# Mutations at the interface between a minibinder and YbiH

A phenylalanine on one helix of YbiH, a TetR-family transcriptional regulator from Enterobacteriaceae, meets both the first and third helices of a 63-residue minibinder. It belongs to a largely helical site that mixes nonpolar and charged side chains. All structures and binding outcomes here are computed, not measured.

Target sequence: MPIFLAKGEKFRPHAEKAERLFSQPAPDRDAIRELILLACKNMIMLLTQEDTVNLSKFISREQLSPTSAYQLVHEQVIDPLHTHLTRLVAAYTGCDANDTRMILHTHALLGEVLAFRLGKETILLRTGWPQFDEEKAELIYQTVTCHIDLILHGLTQRSLD

Starting binder sequence: MSIKELSILELLFISLDQLGEELKKVPDSILDSDDPEDREQVLKVVEKAIDMAKEFFKEMKKQ

Predicted starting complex, target first:
């Protein structure tokens, strides 16, 4: 089995769910929520693996002293992903995806995921876990899901005012 | 939203995964270095990872 087919299977559930959502003329809010959560799950599973530690080190260093390497990663990967997530959050909450406040809300939501990478050692010591594994990543995902639902509900109520 | 946006999501997640794979191969001494030659090496690793992700995506879509 070629390695690129194996990578495709890893991300297929998100793509299939999004394809079903976009095949509908007016996707409902529950479907948008599920897409937001699935993207977060993919990021959690990716960031809890040891093979992405250097990606995290690279991103963190580039935040403090940006070079053309970060500019390339931002243009090709981070900006489109952040923009897509902002569009989903805005669509769910009934807000304008270009509003700076929606960009900031989305960025804060991503912070829910990043906290478990950047604060990994603290969590391992506090819980007594020897490492993250698939079971622990699922528990992290359930925690993040709870927070995201509360935030999306609150943002929706504010937009209705 | 369009089918093109679905394909972009796949490419983005494949890109993050491939960046992780290629950057894992870079020693900490290079990742942490301020030396311009080391920063150029990191740029080339990032370029390679993104190019590989695009090739993986193209091959996946041929199926």
């Amino acid at each position: 089995m070629p390695i690129f087919l194996a990578k495709g299977e890893k991300f297929r559930p998100h793509a299939e769910k999004a394809e079903r959502l976009f095949s509908q003329p007016a996707p409902d809010r529950d479907a948008i929520r599920e897409l937001i959560l699935l993207a977060c799950k993919n990021m959690i599973m990716l960031l809890t693996q040891e093979d992405t530690v250097n990606l995290s080190k690279f991103i963190s260093r580039e935040q403090l002293s940006p070079t053309s390497a970060y500019q390339l990663v931002h243009e090709q990967v981070i900006d489109p992903l952040h923009t897509h997530l902002t569009r989903l959050v805005a669509a769910y909450t009934g807000c304008d995806a270009n509003d700076t406040r929606m960009i900031l809300h989305t960025h804060a939501l991503l912070g829910e995921v990043l906290a478990f990478r950047l604060g990994k050692e603290t969590i391992l010591l506090r819980t007594g876990w020897p490492q993250f594994d698939e079971e622990k990543a699922e528990l992290i995902y359930q925690t993040v899901t709870c927070h995201i639902d509360l935030i999306l509900h609150g943002l929706t109520q504010r937009s209705l005012d | 939203m369009s089918i093109k946006e679905l394909s972009i999501l796949e490419l983005l997640f494949i890109s993050l995964d491939q960046l992780g794979e290629e950057l894992k191969k870079v020693p900490d001494s290079i990742l942490d270095s301020d030396d311009p030659e080391d920063r150029e090496q990191v740029l080339k690793v990032v370029e390679k990872a993104i190019d590989m992700a695009k090739e993986f995506f193209k091959e996946m879509k041929k199926q």

Each mutant is made from the current lead, the best design so far, and compared with it. Residues belong to the binder unless identified as the target's.

## The chain ends and the middle of helix 1

The first mutant combines M1F and M60I. M1, in the N-terminal loop, rests against target F22 and L88, while M60 in helix 3 grazes target F4 and G8. Against the starting design, the predicted advantage goes to the mutant, which becomes the current lead. F1 keeps the old partners and adds target I32 and A91, whereas I60 makes no lasting contact. The ring probably fills this nonpolar patch better, although the two mutations are not separated.

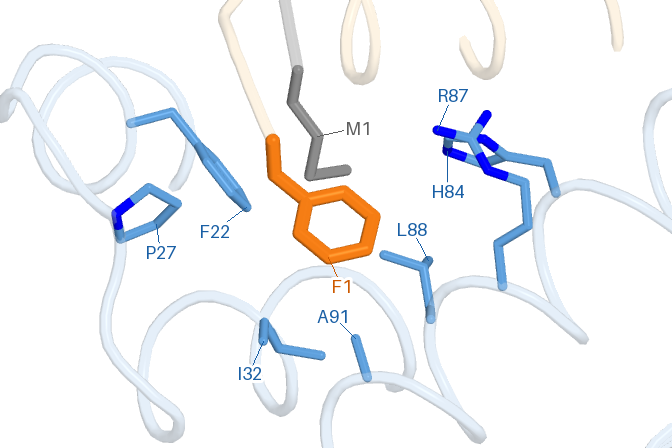
M1F is shown near target F22, I32, L88 and A91, with the old side chain gray, the new one orange and target residues blue. The close-ups each come from a single predicted structure, whose polar contacts are dashed; the discussion ignores those that don't recur across predictions.

F13D and L19M both alter helix 1, where F13 sits among target F11, A39, N42, M43 and L81, and L19 touches target V73. The computed effect on binding is strongly unfavorable. D13 retains only target F11 and a hydrogen bond to target N42, while M19 adds target L55 and F58. Replacing a large ring with a small charged group in mostly nonpolar surroundings is the likely cost.

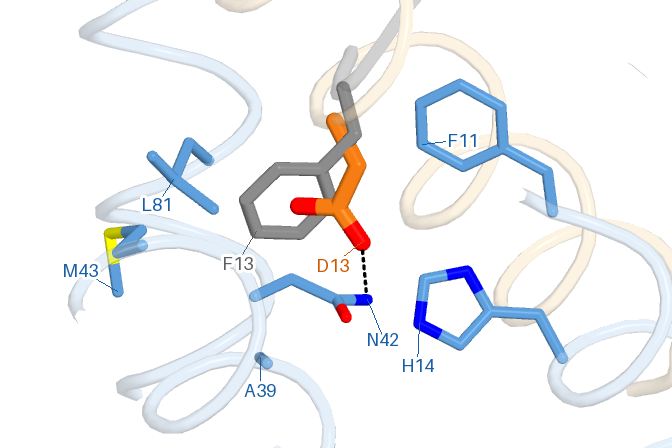
F13D is shown with target F11, A39, N42, M43 and L81.

## The binding faces of helices 3 and 1

L43H and V46I lie in helix 3. L43 contacts target A69 and L72, and V46 contacts target F58, L72 and V73. If tested, this mutant should come out behind the current lead. H43 trades target L72 for target S68, and I46 keeps valine's partners. Either histidine's polarity or isoleucine's extra bulk could be responsible.

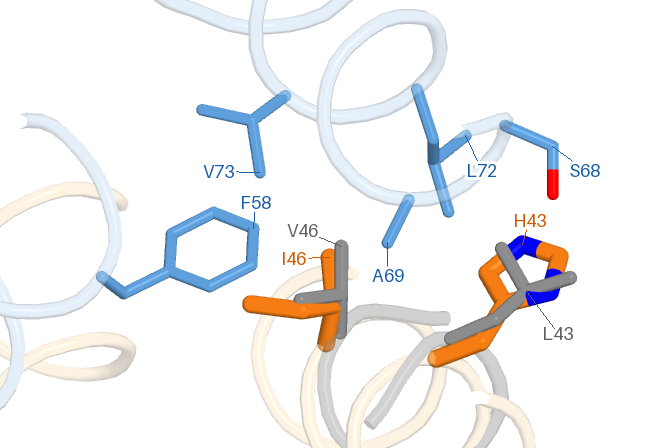
L43H and V46I are shown with target F58, S68, A69, L72 and V73.

D17A removes a side chain that forms a salt bridge with target K7 and touches target L46, and E22Q changes one with no regular partner. After these mutations, predicted affinity is about the same, and neither is kept. A17 touches target F4, and Q22 stays unengaged. The salt bridge appears dispensable, perhaps because pairing charges barely repays the cost of shedding their water.

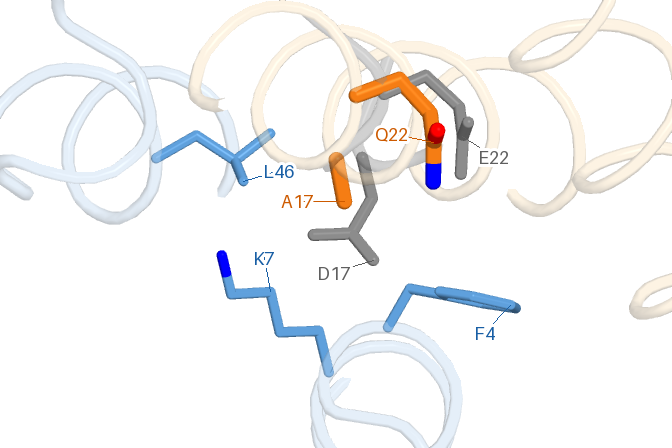
D17A and E22Q are shown with target F4, K7 and L46.

V46I is next paired with E47Q. V46 lies against target F58, L72 and V73, and E47 against target L72. This mutant's modelled binding is weaker than the current lead's. Both positions keep their partners, so the contacts do not explain the result. Two setbacks sharing V46I suggest limited room at position 46, without proving it.

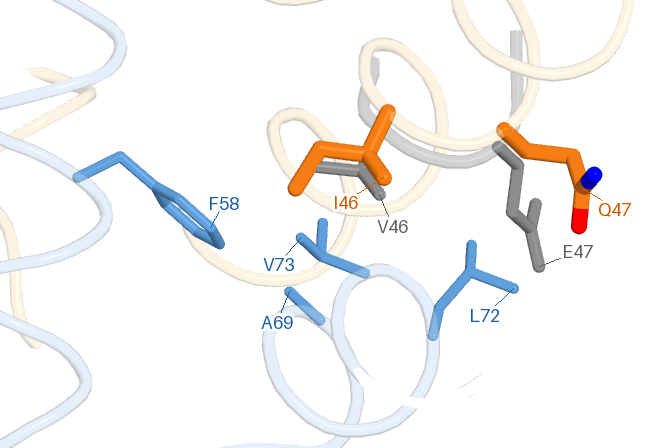
V46I and E47Q are shown with target F58, L72 and V73.

F1M restores methionine where F1 meets target F22, I32, L88 and A91, and L16Y replaces a leucine against target L46 and V77. The prediction favors the current lead by a wide margin. M1 gains target H84 but loses target I32 and A91, while Y16 adds target L55. Poorer terminal packing may combine with the difficulty of fitting tyrosine's ring and hydroxyl between aliphatic side chains.

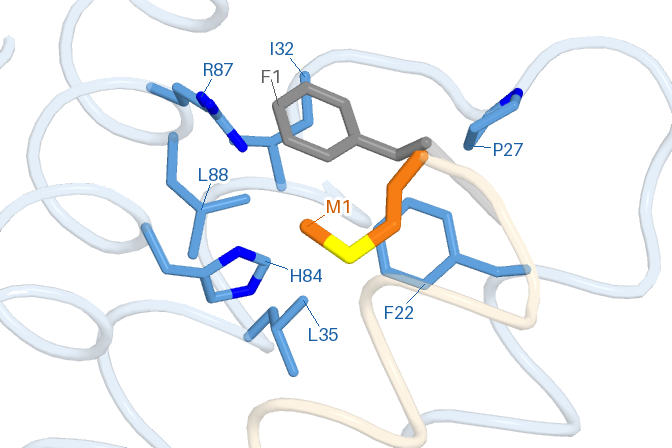
F1M is shown with target F22, I32, H84 and L88.

Another mutant joins F13D to D28E. F13 occupies the patch around target F11, M43 and L81, and D28 in helix 2 forms a salt bridge with target K57. The predicted effect is unfavorable for binding. E28 preserves its bridge, and D13 forms one with target K10 but gives up target A39, M43 and L81. A new charge pair apparently cannot replace the ring's packing.

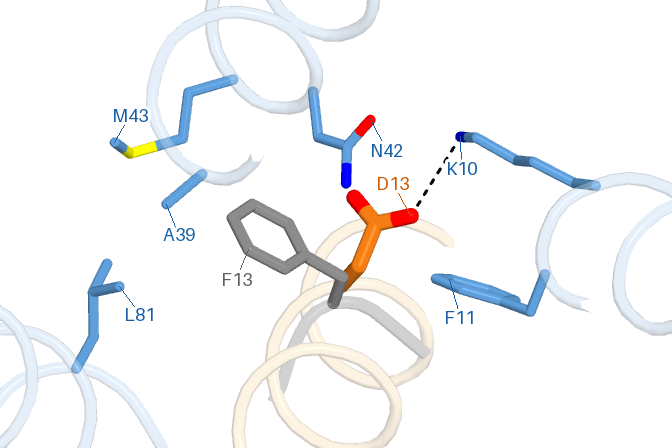
F13D is shown with target K10, F11, N42 and M43.

## The start of helix 1 and the polar margins

L9E changes a leucine touching target L35 and H84, and E59M changes a helix 3 glutamate with no consistent contact. With both mutations, predicted affinity is higher, and the pair joins the current lead. E9 keeps leucine's partners and forms hydrogen bonds with target H84 and the backbone of target A39. M59 settles against target F4, and E10 gains a salt bridge with target R12. Both the polar bonds and the added nonpolar packing plausibly help.

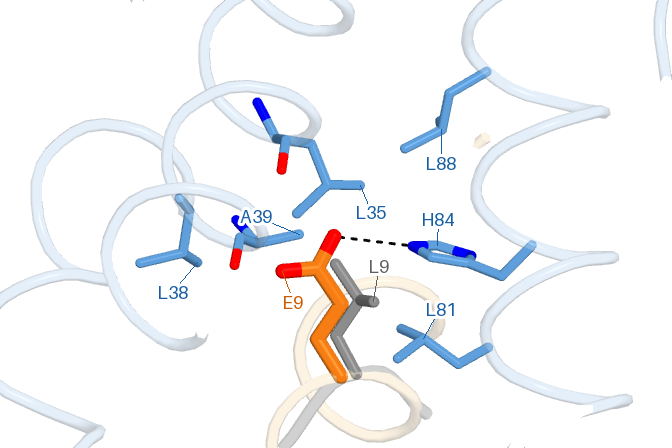
L9E is shown with target L35, A39 and H84.

L6M alters a contact with target A15, E19 and L35, while D32F replaces a helix 2 residue that only brushes target R61. Computed binding is on par with that of the current lead, which is retained. M6 lies against target A18, E19 and F22, and F32 against target K57 and R61. E9 loses its bond to the target A39 backbone, so that bond is either dispensable or offset by the new packing.

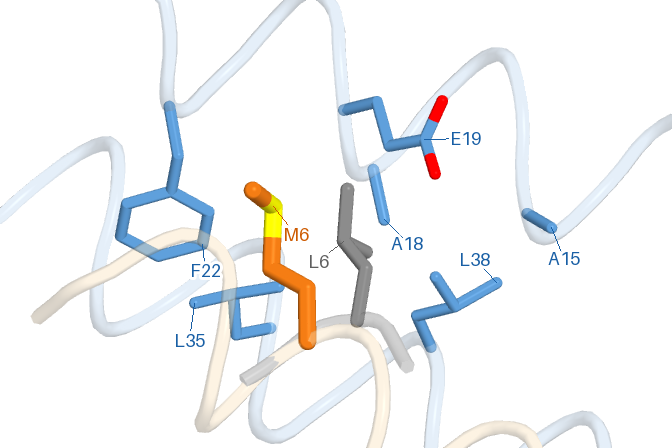
L6M is shown with target A15, A18, E19, F22 and L35.

E10N removes the glutamate paired with target R12, and D32F again replaces the aspartate near target R61. The predicted result is roughly a tie, and neither mutation is adopted. N10 only skims target A15, while F32 again meets target K57 and R61. The lost salt bridge may be worth little, or the ring may compensate for it.

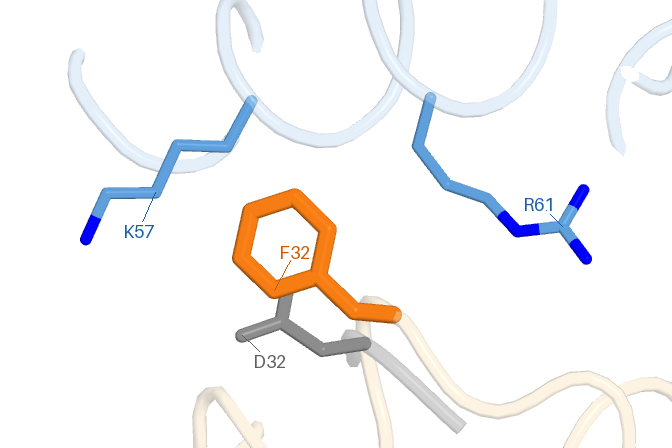
D32F is shown with target K57 and R61.

E10N with K24R alters the salt bridges from E10 to target R12 and from K24 to target D51. The modelled effect is unfavorable. N10 touches target A15 and R24 stays against target D51, but neither bridge survives. Losing both may cost more than losing one, particularly without F32.

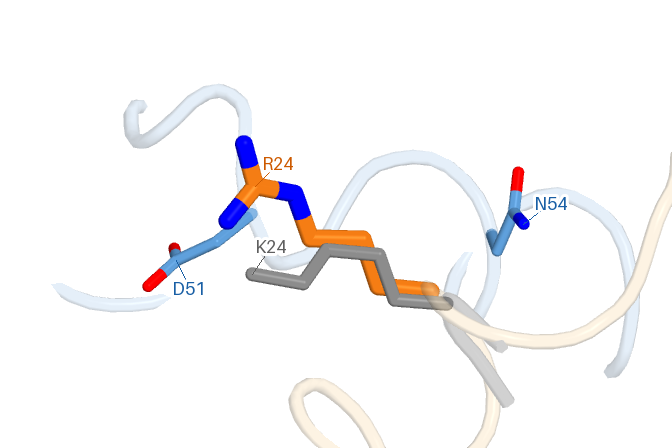
K24R is shown with target D51 and N54.

E9L reverses the mutation bonded to target A39 and H84, and V26L changes a loop residue with a backbone hydrogen bond to target N54. This mutant is expected to trail the current lead. L26 keeps its bond, but L9 touches only target L35, and F13 loses target F11 and L46. The result is consistent with a contribution from glutamate at position 9, although V26L may also matter.

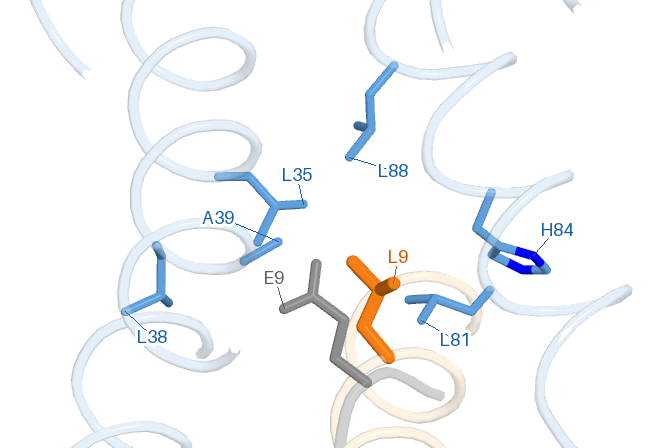
E9L is shown with target L35, A39 and H84.

E9K reverses the charge beside target L35, A39 and H84, while L31I reshapes a helix 2 contact with target N54 and K57. After these mutations, computed affinity is lower. K9 still forms a hydrogen bond with target H84 but loses the other partners, and I31 adds target F58. A bond to the histidine alone seems insufficient to reproduce glutamate's fit.

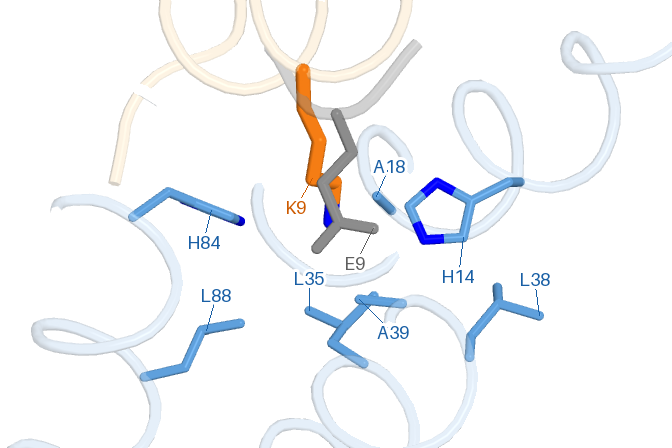
E9K is shown with target L35, A39 and H84.

## The nonpolar surface around target F58 and V77

E10N now accompanies V46M. E10 pairs with target R12, and V46 nestles against target F58, L72 and V73. Predicted binding is far weaker than the current lead's. N10 touches target A15, M46 exchanges target L72 for target A69, and L19 loses target V73. Because E10N is tolerated alongside D32F, crowding by the longer side chain at position 46 is the likelier cause.

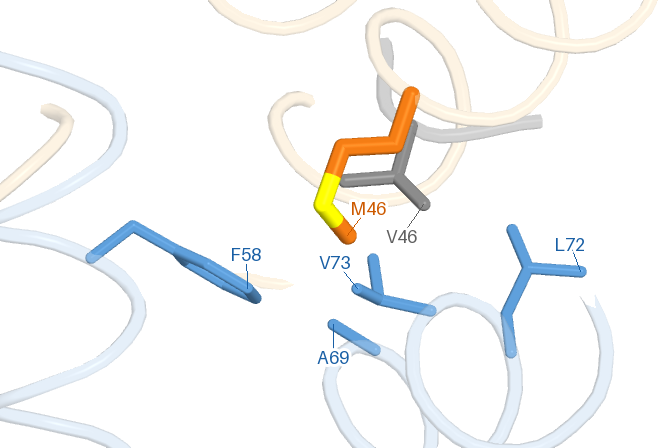
V46M is shown with target F58, A69, L72 and V73.

L12Y and L43Q replace two leucines, the first against target V77, P80 and L81 and the second against target S68, A69 and L72. The current lead holds a large computed advantage. Y12 adds target Q76, while Q43 forms a hydrogen bond with target S68 but loses target L72, as H43 does. F1 also loses target I32, L88 and A91, suggesting that the bulkier tyrosine shifts helix 1.

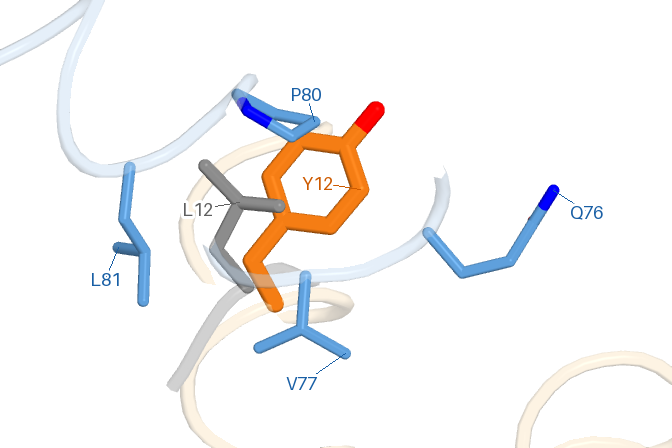
L12Y is shown with target Q76, V77, P80 and L81.

L23Q changes a helix 1 leucine lying on target N54, L55 and F58, and F56K changes a helix 3 ring lying on target I3, F4 and K7. The predicted effect is strongly unfavorable. Q23 keeps only target F58, losing even the backbone hydrogen bond to target N54, and K56 has no stable partner. Lost nonpolar packing at either site could explain this, and target K7 may repel the lysine.

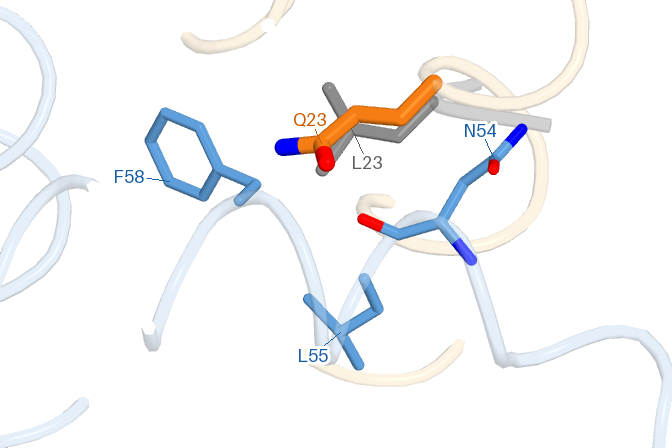
L23Q is shown with target N54, L55 and F58.

F1D replaces the ring among target F22, I32, R87, L88 and A91, and L23N replaces the leucine on target N54, L55 and F58. If tested, this mutant should fall far behind the current lead. D1 disengages, and N23 retains only target N54, including the backbone bond. Both short polar side chains probably leave hydrophobic target surface uncovered.

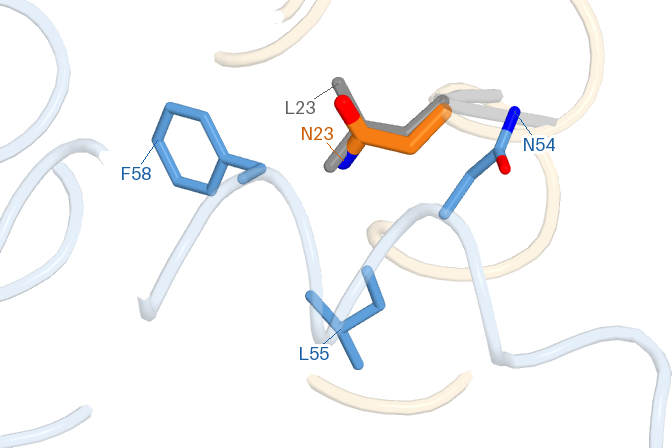
L23N is shown with target N54, L55 and F58.

L19W enlarges a residue touching target V73, and I60Y enlarges one that, in the current lead, touches target F4, K7 and G8. Predicted affinity after these mutations is far lower. The binder cannot be placed reliably on the target, so no new contacts can be assigned. Crowding by the larger rings is possible but speculative.

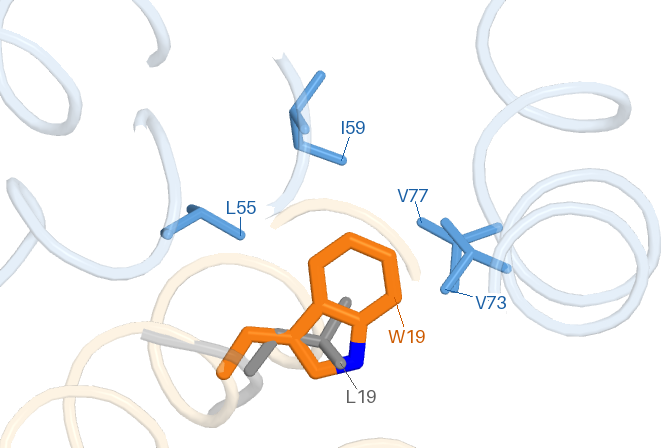
L19W is shown with target L55, I59, V73 and V77.

## The whole interface

The best design carries M1F, L9E, E59M and M60I. It is predicted to bind more strongly than the starting design, and its interface is modelled with confidence.

Final binder sequence: FSIKELSIEELLFISLDQLGEELKKVPDSILDSDDPEDREQVLKVVEKAIDMAKEFFKMIKKQ

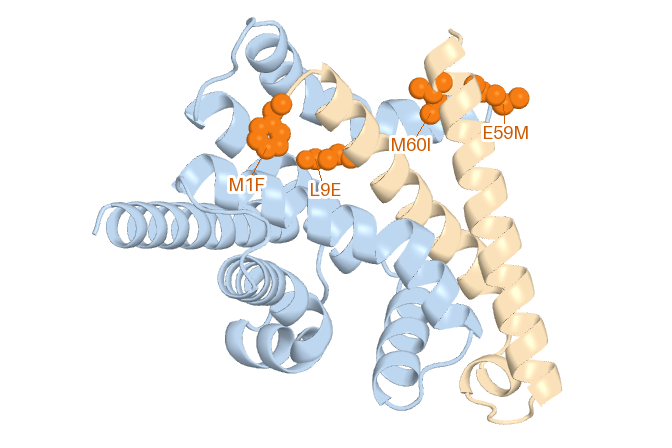
The final complex is shown with the target pale blue, the binder pale orange and the side chains that differ from the start as orange spheres.

The predictions favor a binder that covers YbiH's nonpolar patches with side chains of matching size. Phenylalanine suits position 1, against target F22 and L88, and position 13, against target F11 and M43. Leucines at 12, 16, 19, 23 and 43 and a compact valine at 46 cover the surface around target L55, F58, V73 and V77. F56, M59 and I60 supply hydrophobic contact around target F4. Among polar residues, the predictions favor glutamate at position 9, near target H84 and A39, and possibly lysine at 24, opposite target D51. Positions 6, 17, 22 and 32 appear more tolerant.

The predictions disfavor polar or charged replacements at 1, 13, 23, 43 and 56, larger rings at 12, 16, 19 and 60, and extra bulk at 46. Because every mutant carries two mutations, these assignments remain inferences, best supported where a position is changed repeatedly. Across those cases, a new hydrogen bond or salt bridge is not predicted to make up for lost nonpolar packing.